# Designing a minibinder against a killifish CARD domain

The target is a CARD domain-containing protein from the killifish Fundulus heteroclitus, possibly just one domain of it. The site is mostly helical, with one stretch from Ser22 to Asp31 and another from Glu81 to His89.

Target sequence: ITRVSADEQLREHRTKIIDGISEPVLKSLLDKLLEIEVLSDAEREEIEKEKTRGDKARVLVDMVRRKGNDASSDMIHLLTELDPFFSEHLGLM

Starting binder, 88 residues: HYDSFEDILREARRRIRRYVRRARRRGIDPEDTYNFFLDLLDELYDEFDDLYRRLYGYDPEYQRRGDEYAIREGRELYEEFKRLLAAA

The predicted pose of the binder on its target:
Amino acid sequence: ITRVSADEQLREHRTKIIDGISEPVLKSLLDKLLEIEVLSDAEREEIEKEKTRGDKARVLVDMVRRKGNDASSDMIHLLTELDPFFSEHLGLM
Amino acid sequence: HYDSFEDILREARRRIRRYVRRARRRGIDPEDTYNFFLDLLDELYDEFDDLYRRLYGYDPEYQRRGDEYAIREGRELYEEFKRLLAAA
């Protein structure tokens, strides 16, 4: 059994998350990350400036990774609650 | 093109049953099952979004509720898909 830190999991699966996350899941994930104060309003605005779902996801993943392991863990937990199909495919569960 | 969420879900379940029947005969390929369900979800989310906007417009509160509804139904479809595949 391999125990990989949450920010390492985001780095390892970065491209798959960016390419695969769905629009409604991404929007709900952003709302929940704001609610628990992992993201600020300014950071949400930065993400929303991007034109495509994929580009928004890229900014989000990189931003959360830079915030550290606790923020990354919060994001992974929220993602697995919102989309167990996607999370199972990625090996996050 | 759908006038109800029930019709969208009925079509999604029909596609799941058709896929599972084929997989039972030919064998289950994990990559193929992933791609099938990914496409199914993308289509479900697009149809839900389209219908929800036609019914409730672009009020942020209603858009959030629509996303939650789509996500919940998508999760339920995934559990059904897994159950049917396991019976294969």

The binder meets this site with its second and third helices. Every structure and outcome here is computed, with effects judged by comparing predicted interfaces, and nothing is measured.

## Around the target's Phe85 and Glu88

The first candidate changes binder tyrosine 78 to tryptophan, and predicted affinity is neither gained nor lost to any real extent. Both rings lie against the target's Pro84, Phe85 and Glu88 and hydrogen bond to Glu88. Binder Glu79 also ends up near the like-charged Glu88. Tyrosine stays.

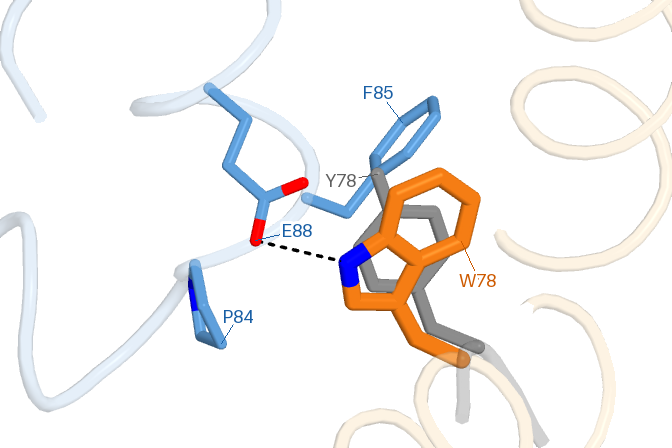
Tyrosine 78 to tryptophan beside target Pro84, Phe85 and Glu88, with the old side chain gray, the new one orange and target residues blue. In every panel, a dashed line is a polar contact in that particular model; the text counts only contacts that most of the models share.

Changing tyrosine 34 to histidine makes for a far worse predicted binder. The tyrosine rests against target Phe85 and His89, while the variant cannot be placed reliably. A smaller, more polar ring probably covers this aromatic patch poorly.

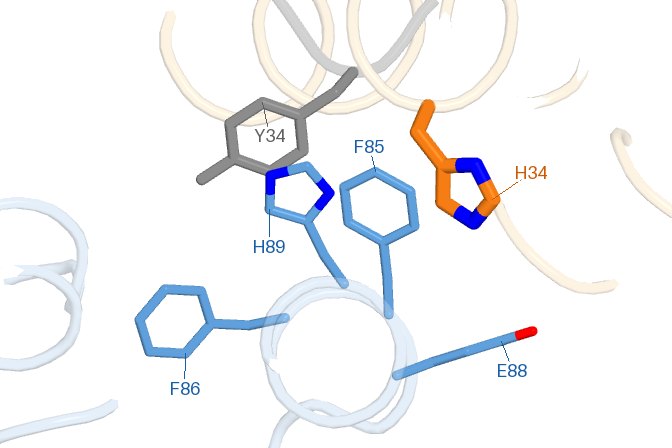
Tyrosine 34 to histidine, with target Phe85, Phe86, Glu88 and His89.

## Charges along the binder's third helix

After changing glutamine 63 to glutamate, predicted affinity is about the same. Glutamine has no consistent target contact, and glutamate forms a salt bridge with target Lys27. Exposed ion pairs often add little because water competes for both partners, which may apply here. The substitution is dropped.

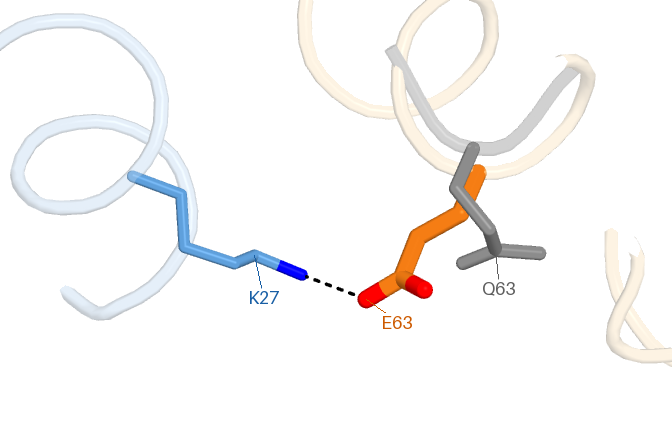
Glutamine 63 to glutamate, with target Lys27.

As a result of changing lysine 82 to glycine, much of the predicted affinity is lost. Lysine forms a salt bridge with target Glu88, and the variant has no dependable binding position. Glycine removes that charge and may also loosen the helix.

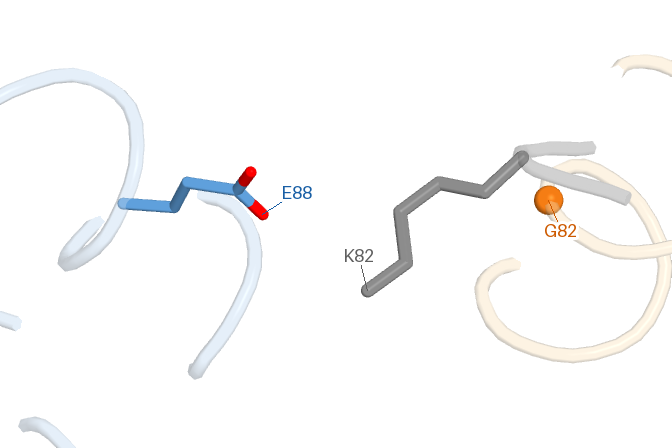
Lysine 82 to glycine, with target Glu88.

Changing aspartate 67 to arginine makes for a better predicted binder. Aspartate touches target Pro24 and pairs with Lys27. Arginine keeps the Pro24 contact, lies along Lys27 and pairs with Asp31 instead. Its longer chain seems to supply both packing and reach, so this becomes the best design so far.

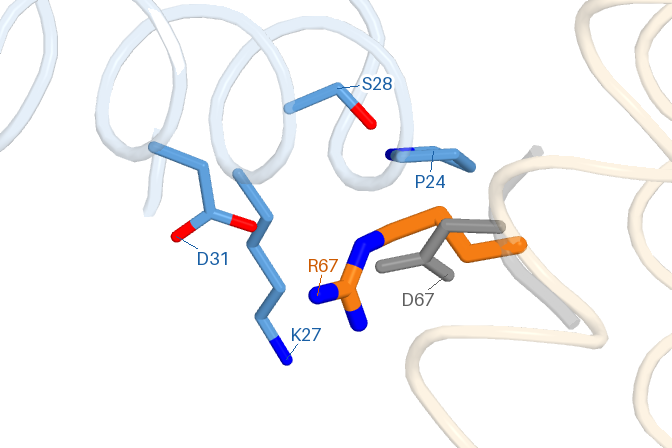
Aspartate 67 to arginine, with target Pro24, Lys27, Ser28 and Asp31.

After changing glutamate 79 to arginine, predicted affinity is higher. Neither residue touches the target consistently, so contacts don't explain the gain, though a positive charge may suit the acidic surface around target Glu88. The best design so far now carries Arg67 and Arg79.

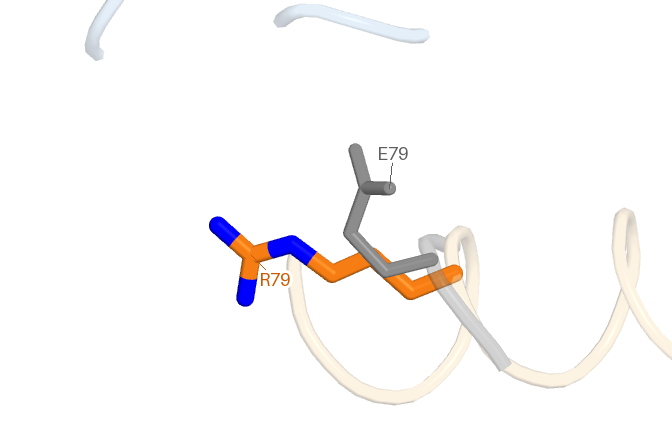
Glutamate 79 to arginine, with no target residue near enough to draw.

## The nonpolar center and its rim

The next candidate combines phenylalanine 37 to leucine, tyrosine 78 to tryptophan and lysine 82 to arginine, and a large amount of predicted affinity is lost. The original residues meet target Pro84, Phe85 and Glu88, but the variant's placement is uncertain. Tryptophan was tolerated earlier, which casts suspicion on the other two substitutions without singling out either.

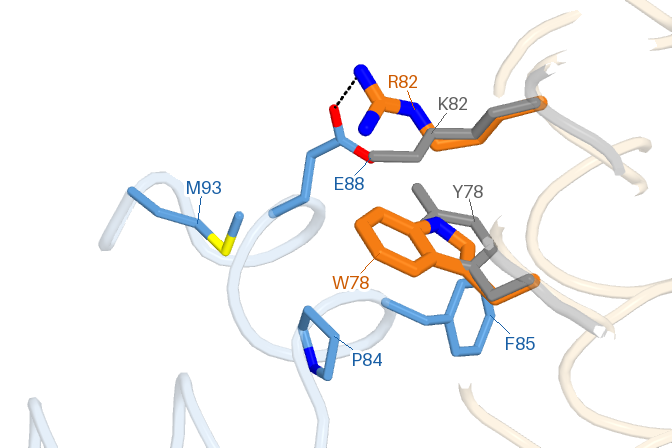
Tyrosine 78 to tryptophan and lysine 82 to arginine, with target Pro84, Phe85, Glu88 and Met93.

Changing isoleucine 71 to serine makes for a much poorer predicted binder. Isoleucine sits among target Pro24, Val25 and Leu82, bridging both stretches of the site. No trustworthy complex emerges with serine, which is probably too small and polar for this spot.

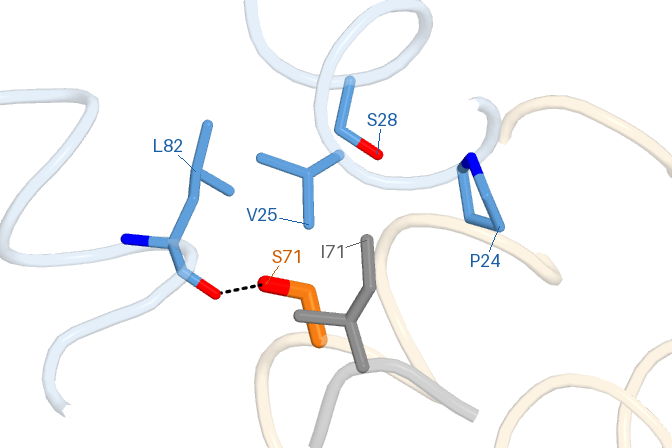
Isoleucine 71 to serine, with target Pro24, Val25, Ser28 and Leu82.

After changing arginine 64 to histidine, isoleucine 71 to tyrosine and lysine 82 to tyrosine together, predicted affinity is far lower, and the binding mode is unresolved. Arg64 only grazes target Asp31. Crowding at position 71 and losing the salt bridge to target Glu88 are both plausible causes, but cannot be separated.

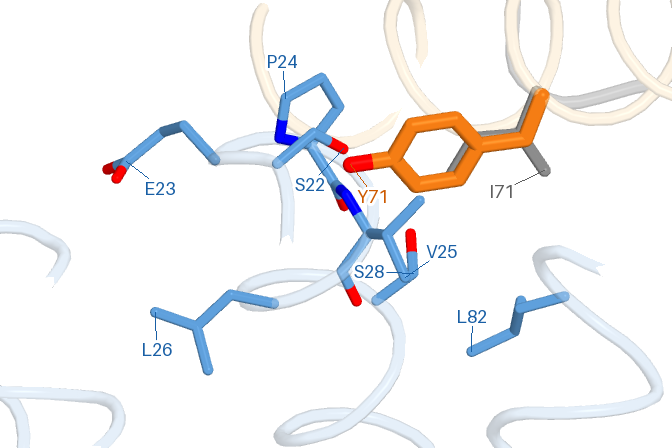
Isoleucine 71 to tyrosine, overlaid on the earlier design's pose, with target Ser22 through Leu26, Ser28 and Leu82.

As a result of changing tyrosine 34 to phenylalanine, leucine 41 to arginine and arginine 75 to phenylalanine, predicted affinity falls sharply. Beforehand, Tyr34 touches target Phe85 and His89, Leu41 touches Phe85, and Arg75 touches Leu82 and Pro84. The variant doesn't dock convincingly. A charge beside Phe85 could be costly, though any of the three may be responsible.

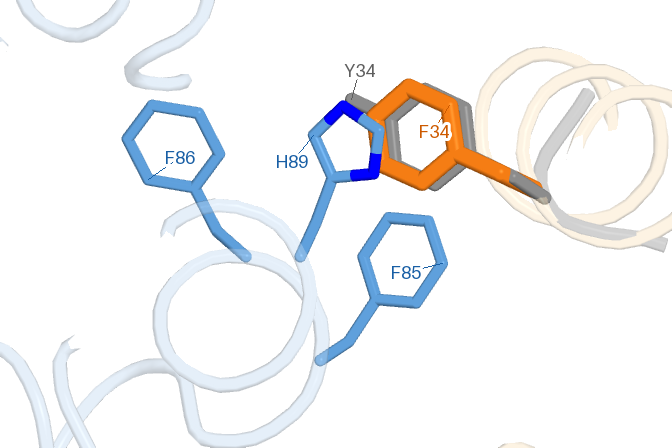
Tyrosine 34 to phenylalanine, with target Phe85, Phe86 and His89.

Changing lysine 82 to arginine alone makes for a worse predicted binder. Both residues form a salt bridge with target Glu88, so the contacts don't account for the drop. Taken with the glycine result, this suggests that the position needs lysine's shape as well as its charge.

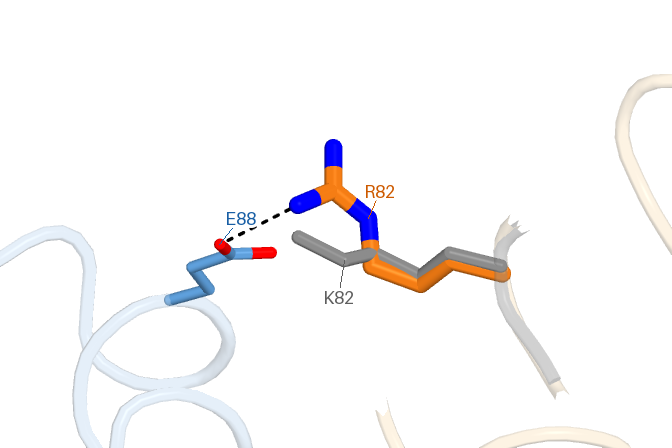
Lysine 82 to arginine, with target Glu88.

## Beside the target's Ser22 and Pro24

After changing leucine 41 to tyrosine, tyrosine 45 to asparagine and arginine 64 to lysine, predicted affinity is much lower. The originals meet target Phe85, Ser22 with Pro24, and (faintly) Asp31, respectively, while the variant finds no clear position. Losing the ring at 45 or adding bulk at 41 may contribute, but neither is isolated.

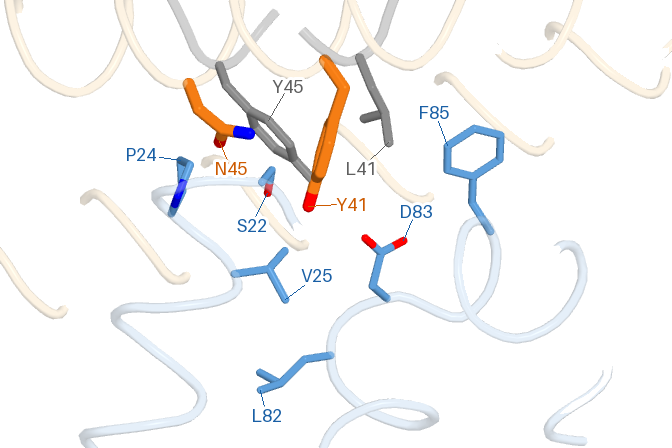
Leucine 41 to tyrosine and tyrosine 45 to asparagine, with target Ser22, Pro24, Val25, Leu82, Asp83 and Phe85.

As a result of changing tyrosine 45 to arginine, a great deal of predicted affinity is lost. Tyrosine lies against target Ser22 and Pro24. Arginine still touches Pro24, hydrogen bonds to Ser22 and adds a salt bridge with Asp83. Those polar contacts apparently cannot replace a flat ring against proline.

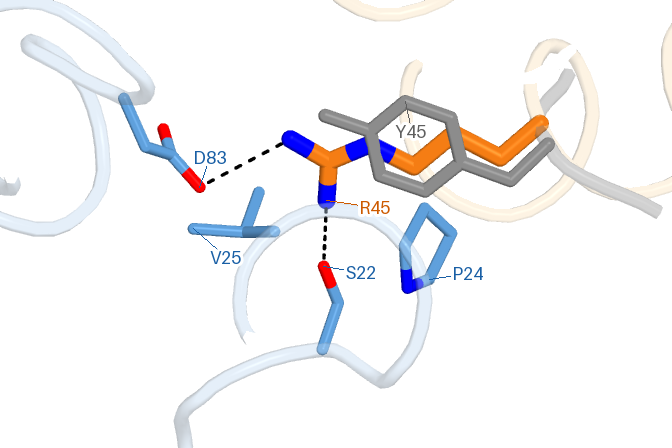
Tyrosine 45 to arginine, with target Ser22, Pro24, Val25 and Asp83.

## Across the target's Leu82 and Pro84

Changing tyrosine 78 to valine makes for a far weaker predicted binder, with no reliable placement. Valine is likely too short to span target Pro84, Phe85 and Glu88, and its side chain cannot hydrogen bond to Glu88 as tyrosine and tryptophan do.

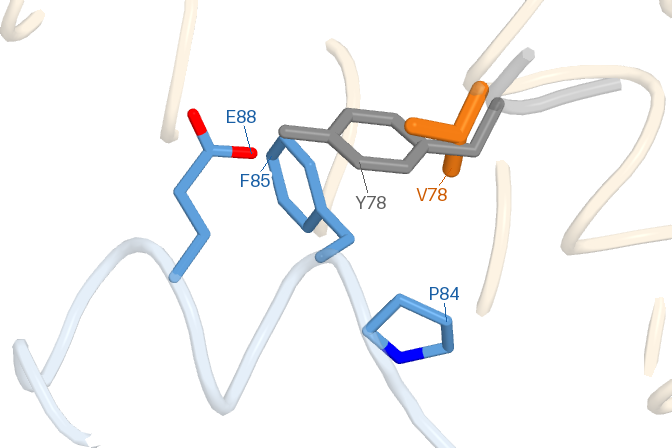
Tyrosine 78 to valine, with target Pro84, Phe85 and Glu88.

After changing isoleucine 71 to valine, predicted affinity is lower. Valine reaches the same target residues, Pro24, Val25 and Leu82, but with one carbon fewer it probably fills the space less snugly. The loss is milder than with serine, consistent with both size and hydrophobicity mattering.

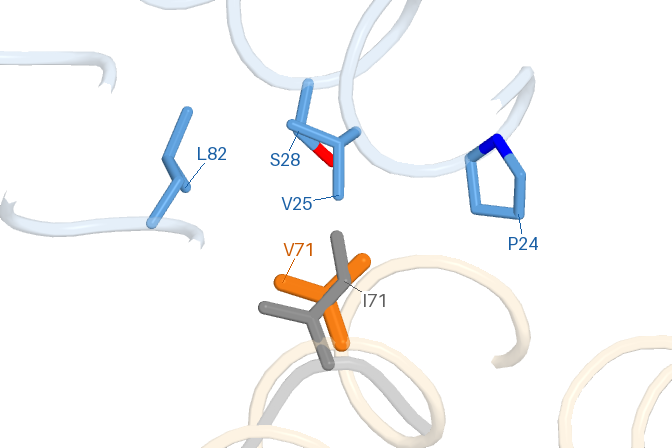
Isoleucine 71 to valine, with target Pro24, Val25, Ser28 and Leu82.

As a result of changing leucine 38 to glycine, arginine 75 to alanine and tyrosine 78 to tryptophan together, predicted affinity is gained. Gly38 only brushes target Phe85, where leucine made firm contact, and binder Leu41 loses touch with that ring too. Ala75 keeps target Pro84 but gives up Leu82, while Trp78 retains tyrosine's contacts and hydrogen bond. The smaller residues may let the larger ring settle better, but the contacts don't show why the combination helps, and no single substitution can take the credit. All three are kept.

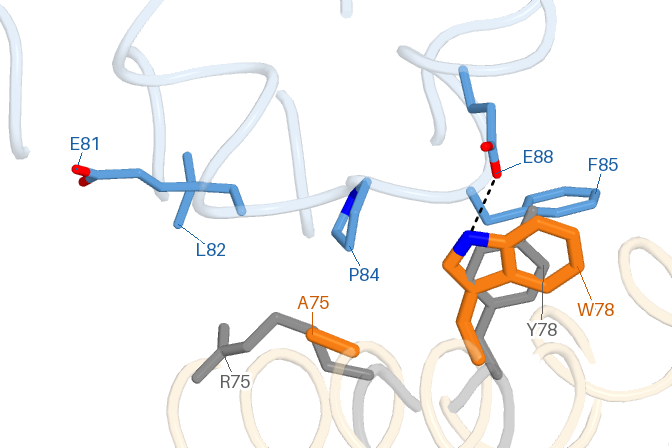
Tyrosine 78 to tryptophan and arginine 75 to alanine, with target Glu81, Leu82, Pro84, Phe85 and Glu88.

## The whole interface

That candidate is the best overall, carrying Gly38, Arg67, Ala75, Trp78 and Arg79. It is predicted to bind far better than the starting design, and its interface is modelled with confidence.

Final sequence: HYDSFEDILREARRRIRRYVRRARRRGIDPEDTYNFFGDLLDELYDEFDDLYRRLYGYDPEYQRRGREYAIREGAELWREFKRLLAAA

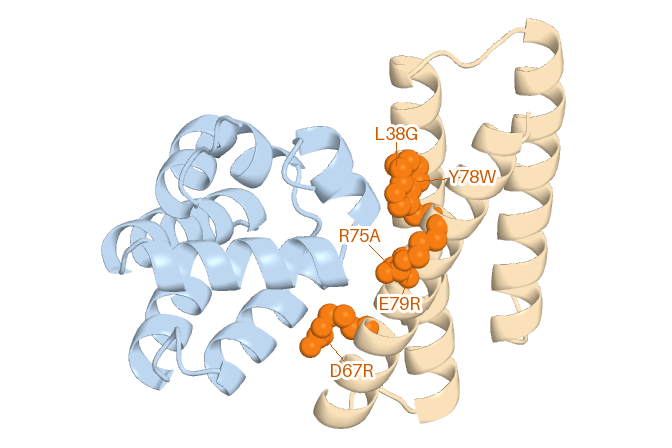
The final complex, with the target pale blue, the binder pale orange and side chains that differ from the start as orange spheres.

The predictions favor aromatic cover for the target's Pro84, Phe85 and His89. Binder position 34 does better with tyrosine than histidine, and position 78 needs a large ring that can hydrogen bond to target Glu88. Phe37 also stays against Phe85, though it is never tested alone. Around target Pro24, the favored binder residues are tyrosine at 45 and isoleucine at 71, which also reaches Val25 and Leu82.

At the edges, the predictions favor positive binder residues: arginine at 67 for target Asp31, lysine specifically at 82 for Glu88, and arginine at 79 despite its lack of steady contact. Small residues work at 38 and 75, at least together and alongside Trp78. Avoid shrinking positions 71 and 78, removing Lys82, or trading the ring at 45 for a salt bridge.